# Shaping a nanobody against a Leptospira immunity protein

This site asks a binder to cover exposed hydrophobic side chains while accommodating the glutamates, lysines and arginines among them. Burying a nonpolar surface is generally favorable, but burying a charge without a partner is costly.

The target is an Immunity protein 63 domain-containing protein from Leptospira: MKPNTIISQVKKKLQELNVSISISSNLEEEGLCVDKDFWGYYHFKYIERGKASTDRKTKDPNDIFYWLYQSATFENACKYELIHRIEKQDFRRILFEKQLSLLKSIGIEYYERRKKEISDTLVNYPYSDSV

The starting nanobody (VHH) is: QVQLQESGGGLVQAGGSLRLSCAASGRTSSIYLMGWFRQAPGTEREFVAAILWRSGNTYYADSVKGRFTISIDKAKNTVYLQMNSLKPEDTAVYYCAALDLGPNDRYPYYWGQGTQVTVSS

Modelled complex:
């Protein structure tokens, strides 16, 4: 699947949820960037000041769909949590709940993948309410 | 670890302006957003403004929209809060905060020591 096809589908789905995503179309524009190399690897990057500041690669286009959705829903969830913050409660409770809700609306596979990642995080870094 | 140092607090008359600065140092490469919170005596700490480090997207509490502007200087790892049309109810200790994403989902928030803003009537 071509990177531009993936990006177009992701943007369309996120627009339905009123969730924005920052996509770079060239090296001078900051944002998320997806390209595909000669060997068929997708590269998931962030473009900043004319160069990639991160670079993850995969042969599976489903990883690219997930990383795009996870990035966009995480930003939206951060905004939501800042506005609805509960003092003395671990901020991650509201953030993770909001992100999972958005991902479930996008696709159950993305919800389940993120839920597992969050569960793994909470084993090592459990919620800590108060102070 | 990320260390945050606020500056620019002080005493100002209602209607006046003040600019806060917060410089980040340490392991700053994974900072996701920076922002400002405030706490008046006898109240809970509340959100004021935030800016995403990479995109520059900004978010504001309703109580400060149109009066406060958050901005960033990536080269100096510094976030600014321009506070205009100050009111006595803006009196608080202002805390700089940074959300770090790191290589895992630990998501630590780092906090500055705070800077006092006092708005006299």
């Amino acid at each position: 699947m071509k990177p531009n096809t993936i990006i177009s589908q992701v943007k369309k789905k996120l627009q339905e949820l009123n969730v924005s995503i920052s996509i770079s179309s060239n090296l001078e524009e900051e944002g998320l960037c997806v390209d595909k190399d000669f060997w068929g690897y997708y590269h998931f990057k962030y473009i900043e000041r004319g160069k990639a500041s991160t670079d993850r690669k995969t042969k599976d286009p489903n990883d690219i769909f997930y990383w795009l959705y996870q990035s966009a829903t995480f930003e939206n969830a951060c905004k939501y949590e800042l506005i609805h913050r509960i003092e003395k409660q671990d901020f991650r409770r509201i953030l993770f709940e909001k992100q999972l809700s958005l991902l479930k609306s996008i696709g159950i596979e993305y919800y389940e993948r993120r839920k597992k990642e969050i569960s793994d995080t909470l084993v090592n870094y459990p919620y800590s309410d108060s102070v | 670890q990320v260390q945050l140092q606020e500056s620019g607090g002080g005493l100002v008359q209602a209607g006046g302006s003040l600019r806060l600065s917060c410089a980040a140092s340490g392991r700053t490469s994974s900072i996701y957003l920076m922002g400002w919170f405030r706490q008046a005596p006898g109240t809970e700490r509340e959100f004021v403004a935030a800016i995403l480090w990479r995109s520059g997207n900004t978010y504001y509490a309703d109580s400060v929209k149109g009066r406060f502007t958050i901005s960033i200087d990536k080269a100096k790892n510094t976030v600014y809060l321009q506070m205009n049309s100050l009111k006595p109810e803006d009196t608080a200790v202002y805390y700089c905060a940074a959300l770090d994403l790191g290589p895992n989902d630990r998501y630590p928030y780092y906090w500055g020591q705070g800077t006092q803003v006092t708005v006299s009537s």

All structures and outcomes here are computed, not measured, so real binding may differ. Numbering is sequential along each chain and follows no antibody scheme. Every swap is in the binder, and each variant is built on and compared with the reference, the best design so far.

## 1. W53R

W53, in CDR2, has no steady contact with the target. The predicted effect of arginine is positive, and this variant becomes the reference. R53 forms a salt bridge with target E48, probably giving an idle position a useful charge pairing.

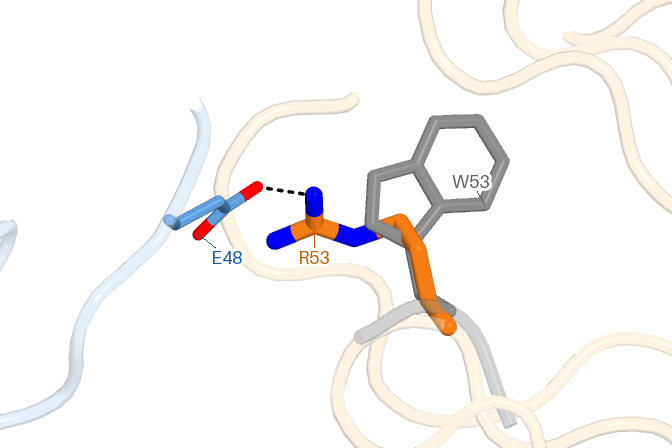
W53R beside target E48, with the old side chain in gray, the new one in orange and the target in blue. Dashes in these pictures mark polar contacts in a single prediction; the discussion ignores those that don't recur across predictions.

## 2. L52F

L52, also in CDR2, rests against target E75. With phenylalanine the modelled interface improves, and the swap is kept. F52 reaches target E75, C78 and K79, suggesting that the ring covers more of this helix. Binder Y32 and S55 gain hydrogen bonds to target E75 while binder Y59 loses one, and binder R54 loses a salt bridge to target E48.

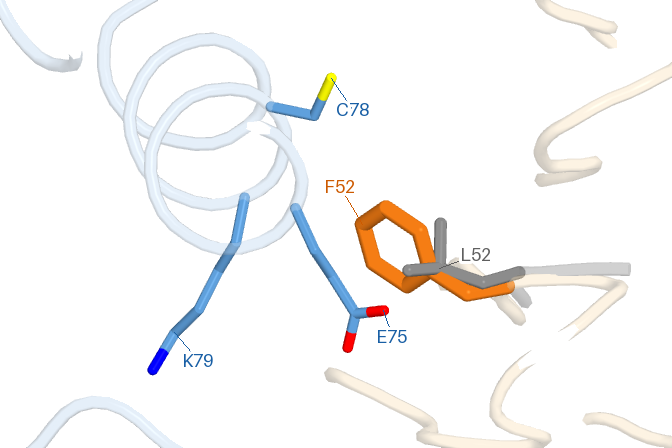
L52F with target E75, C78 and K79.

## 3. Y32R, R54L, Y109E

Y32 in CDR1 lies against target F74, E75 and C78 and hydrogen-bonds to the E75 backbone. R54 in CDR2 meets target Y46 through packing and a backbone hydrogen bond. Y109 in CDR3 contacts target R85 and F91, hydrogen-bonding to the arginine.

The combination is predicted to be harmful and is dropped. R32 only grazes target Y46, L54 still rests on it, and E109 pairs with target R85 while touching F91. Lost aromatic packing may outweigh the new salt bridge, but no swap can be blamed alone.

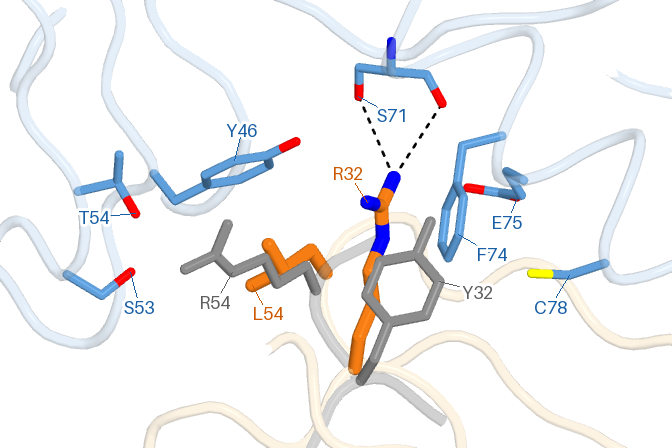
Y32R and R54L near target Y46, F74, E75 and C78.

## 4. R106K

R106 in CDR3 leans on target Y125. Lysine is predicted to be harmless but no better, so the reference stands. K106 keeps the contact, presumably because either long side chain can lie along the ring.

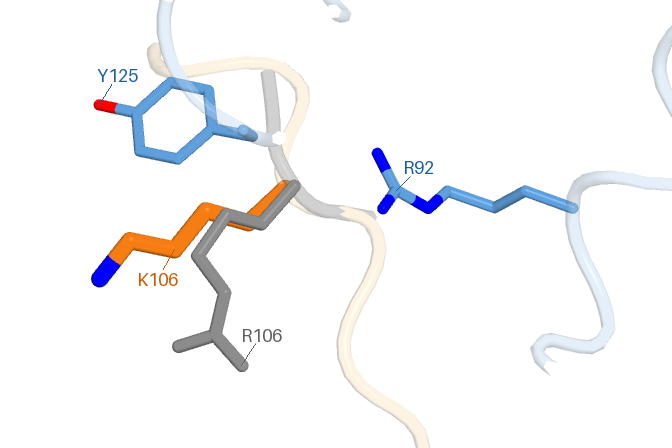
R106K with target R92 and Y125.

## 5. Y107D

Y107 in CDR3 sits against target R92 and F96. Aspartate leaves the modelled interface about as good as before and is not adopted. D107 merely brushes target F91. The contacts do not explain why losing the ring costs so little.

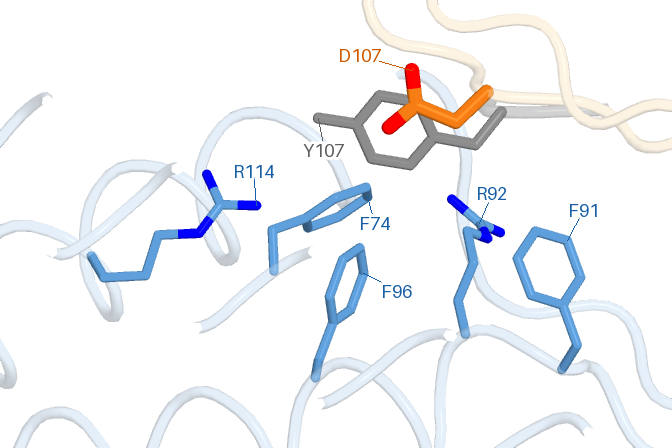
Y107D among target F74, F91, R92, F96 and R114.

## 6. L33E, F52L, R53W

L33 in CDR1 lightly touches target C78 and L82, F52 covers target E75, C78 and K79, and R53 pairs with target E48. The predicted effect is strongly negative, and the reference stays.

The binder cannot be placed with confidence, so its new contacts are unknown. Two helpful swaps are undone while a charge is introduced beside nonpolar target residues, and any of these changes may contribute.

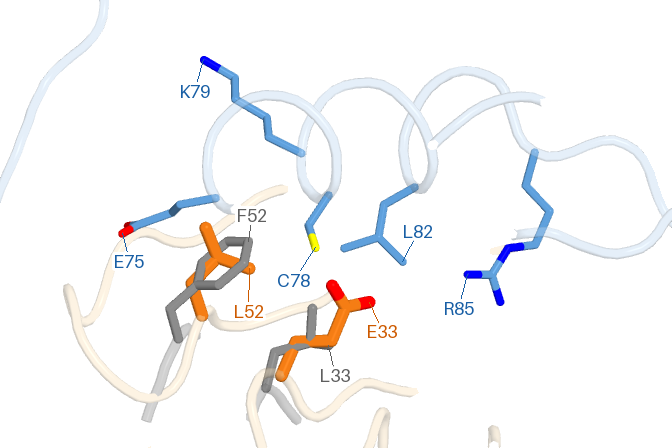
F52L and L33E with target E75, C78, K79 and L82.

## 7. Y109G

Y109 lies against target R85 and F91 and hydrogen-bonds to R85. With glycine the modelled interface deteriorates, so tyrosine stays. G109 makes no lasting contact, and binder Y32 loses its packing against target C78. This single swap suggests that the tyrosine's contacts matter, although glycine may also loosen the loop.

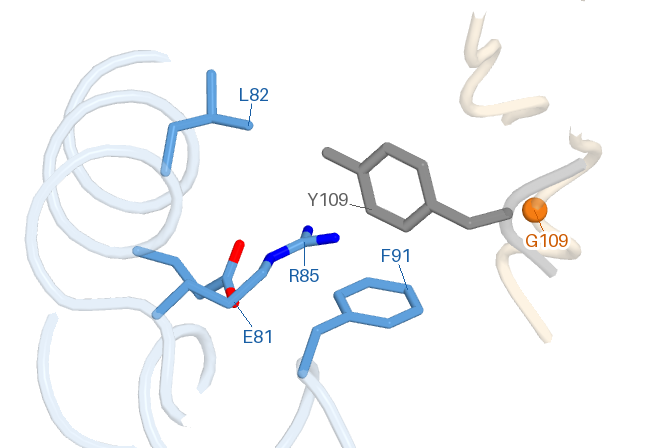
Y109G with target E81, L82, R85 and F91.

## 8. N104G

N104 in CDR3 rests on target Y125. The predicted effect of glycine is neutral, and the reference is unchanged. G104 hardly reaches that ring, which suggests that the asparagine's packing adds little.

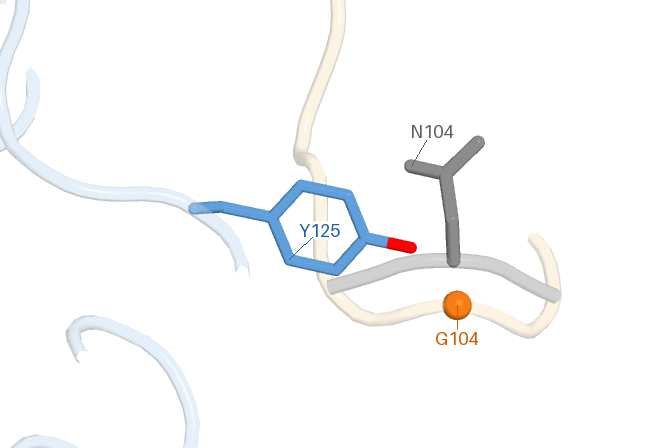
N104G beside target Y125.

## 9. F52H, R54A, S55Q

In CDR2, F52 spans target E75, C78 and K79, R54 holds target Y46, and S55 hydrogen-bonds to target E75. These swaps are predicted to be very harmful and are discarded.

H52 touches only target E75, A54 retains packing on target Y46 without the hydrogen bond, and Q55 turns to target S22 and Y46. Binder Y32 also loses target E75 and C78. Poorer coverage of the helix is a plausible cause, though the swaps are not separated.

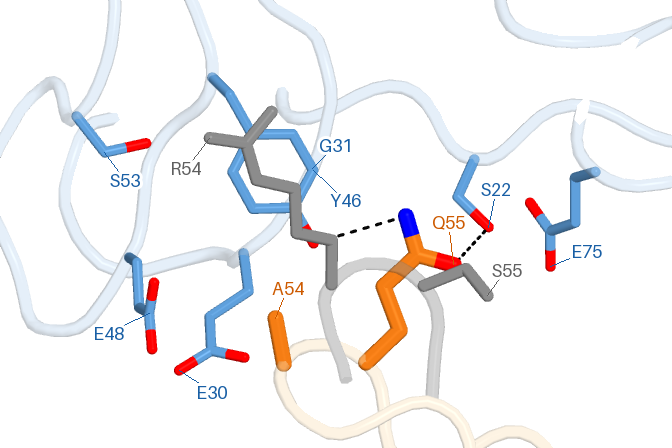
S55Q and R54A near target S22, Y46 and E75.

## 10. R54I

R54 packs against target Y46 and shares a backbone hydrogen bond with it. Isoleucine is predicted to be harmless, without displacing the reference. I54 contacts target G31 and Y46 but lacks the hydrogen bond, and binder F52 loses target K79. Nonpolar packing appears to be enough at position 54.

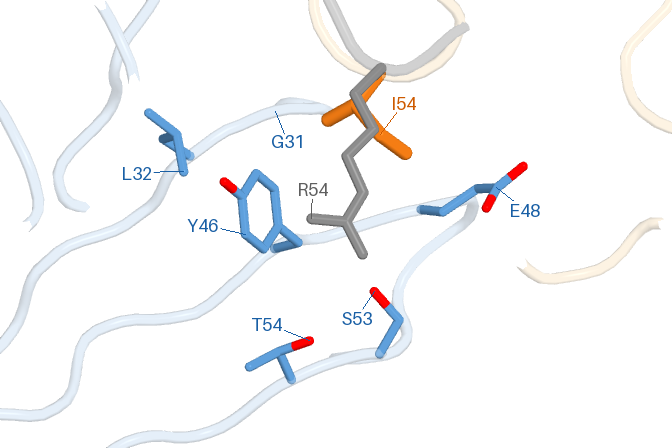
R54I near target G31, Y46 and E48.

## 11. S55D, L101Y, Y109R

S55 hydrogen-bonds to target E75, L101 in CDR3 touches target F74, and Y109 engages target R85 and F91. The modelled interface deteriorates sharply, and nothing is kept.

Y101 still meets target F74. D55 pairs with target K79 but sits close to E75, while R109 pairs with target E81 but sits close to R85. Binder Y32 and N57 lose their hydrogen bonds to target E75. Each new charge thus finds both a partner and a like-charged neighbor, and repulsion may be part of the cost.

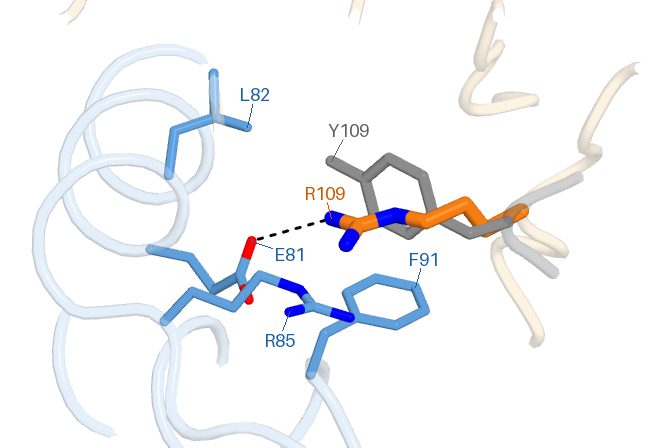
Y109R with target E81, L82, R85 and F91.

## 12. S30G, L33S, R106K

S30 in CDR1 has no stable contact, L33 grazes target C78 and L82, and R106 rests on target Y125. Together the swaps have a neutral predicted effect, so the reference holds. G30 and S33 make no steady contact, K106 stays on target Y125, and binder Y32 loses its hydrogen bond to the target E75 backbone. The lost interactions seem to be minor ones.

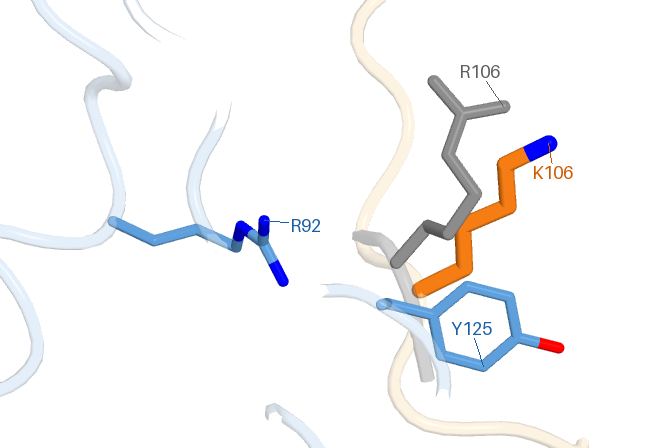
R106K alongside target R92 and Y125.

## 13. Y32T, Y59R, Y109A

Y32 covers target F74, E75 and C78, Y59 in CDR2 touches target K79, and Y109 meets target R85 and F91. Replacing all three has a strongly negative predicted effect, and the tyrosines stay.

R59 reaches target K79 and I83, but T32 and A109 lose steady contact. Stripping rings from two parts of the site probably explains the decline, in line with Y109G.

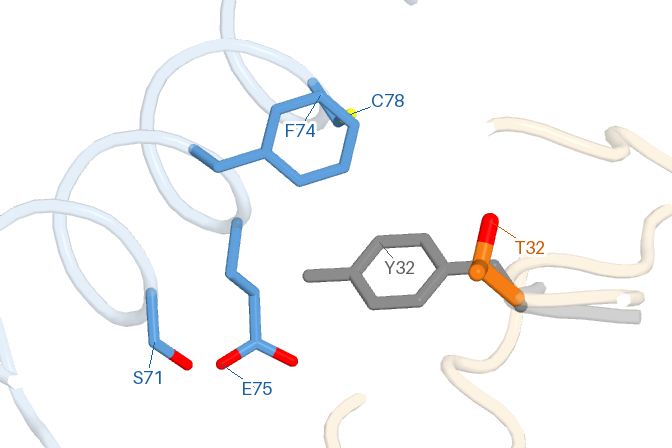
Y32T with target S71, F74, E75 and C78.

## 14. D105G, R106K, P108E

In CDR3, D105 touches target T121, R106 lies on target Y125, and P108 has no regular contact. This set is predicted to be helpful and becomes the reference.

G105 skims target R92, T121 and Y125, K106 keeps target Y125, and E108 brushes target F91. Binder N104 gains a backbone hydrogen bond to target T121, and binder Y107 gains packing on target F91. Adding glycine and removing proline may let the loop settle better. R106K alone is neutral, and neither of the other swaps is tested by itself.

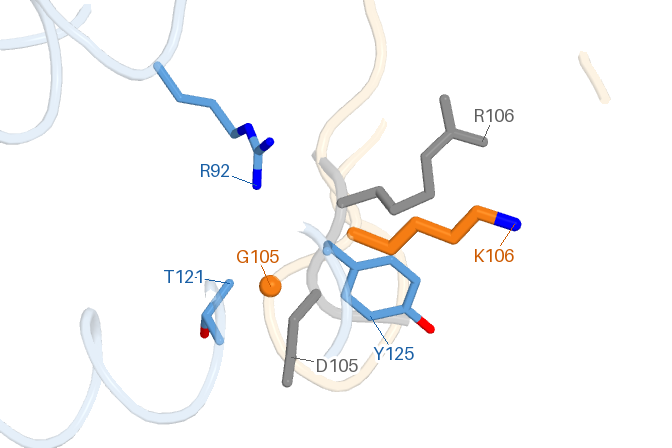
D105G and R106K with target R92, T121 and Y125.

## 15. Y32F, L33I, F52T

In the new reference, Y32 contacts target F74 and C78, L33 contacts target C78, and F52 spans target E75, C78 and K79. The modelled interface holds level, and the swaps are not carried forward.

F32 adds target E75, and I33 adds target L82. T52 reaches only target E75 but hydrogen-bonds to it, as does binder Y59. These gains may offset the missing ring at position 52.

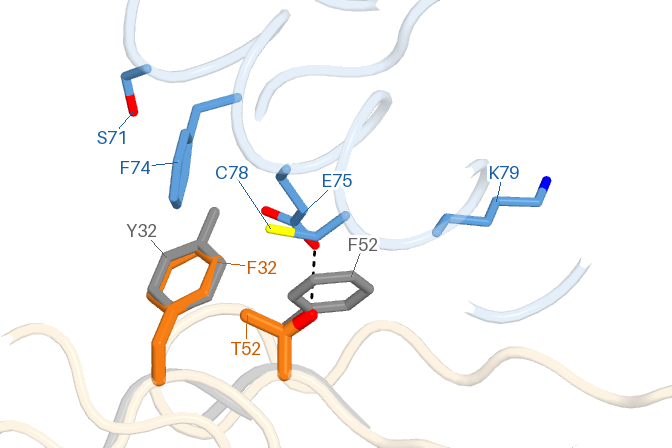
Y32F and F52T near target F74, E75, C78 and K79.

## 16. R53W, N104S, G105N

R53 has no steady contact in this reference. N104 makes a backbone hydrogen bond to target T121, and G105 skims target R92, T121 and Y125. The set is predicted to be harmless, with no gain, so the reference remains.

W53 also lacks a partner, S104 hydrogen-bonds to target Y125, and N105 grazes target T121 and Y125. Binder S55 gains a backbone hydrogen bond to target Y46. R53 may be dispensable here because its salt bridge is already absent.

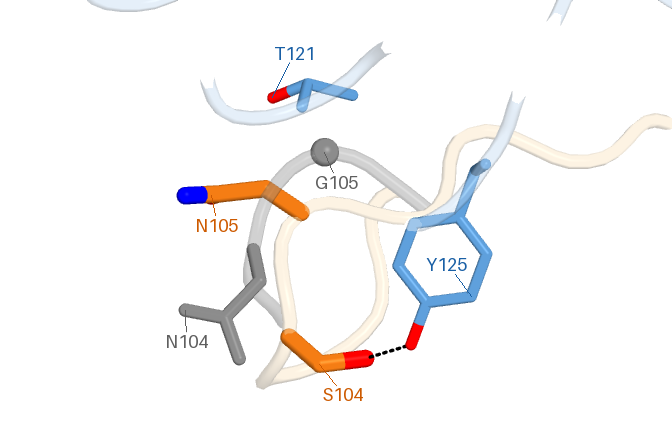
N104S and G105N with target T121 and Y125.

## What the predictions favor

The best design is variant 14, carrying L52F, W53R, D105G, R106K and P108E. Its interface is confidently predicted and modelled as far better than the starting one.

Final sequence: QVQLQESGGGLVQAGGSLRLSCAASGRTSSIYLMGWFRQAPGTEREFVAAIFRRSGNTYYADSVKGRFTISIDKAKNTVYLQMNSLKPEDTAVYYCAALDLGPNGKYEYYWGQGTQVTVSS

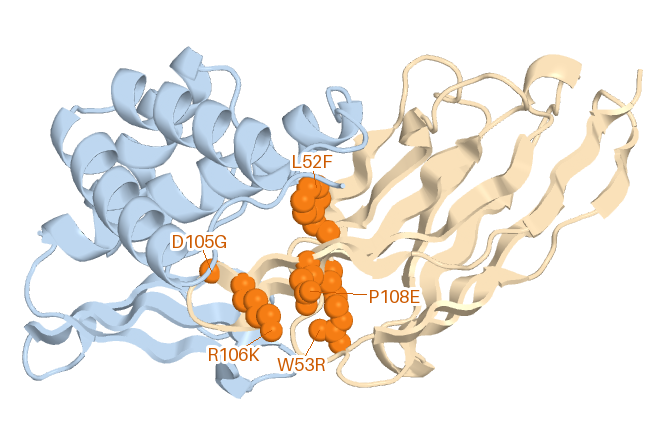
The final complex, with the target pale blue, the binder pale orange and side chains that differ from the start as orange spheres.

The predictions favor aromatic rings at binder position 32, over target F74 and C78, and at 109, against target R85 and F91. Only the latter is tested alone. At 52, phenylalanine beats leucine, though a hydrogen-bonding threonine is tolerated alongside Y32F and L33I. Binder S55 and N57 supply neutral hydrogen-bond partners for target E75. Binder F37, F47 and L99 add hydrophobic cover around target L82 and F91 but are never varied.

Arginine at 53 appears useful when it reaches target E48, and CDR3 fares well with G105, K106 and E108 together. Binder positions 54, 104, 106 and 107 tolerate the single swaps tried. The predictions argue against small or charged replacements for the rings at 32 and 109, and against new charges beside like-charged target residues, even when a salt bridge comes with them.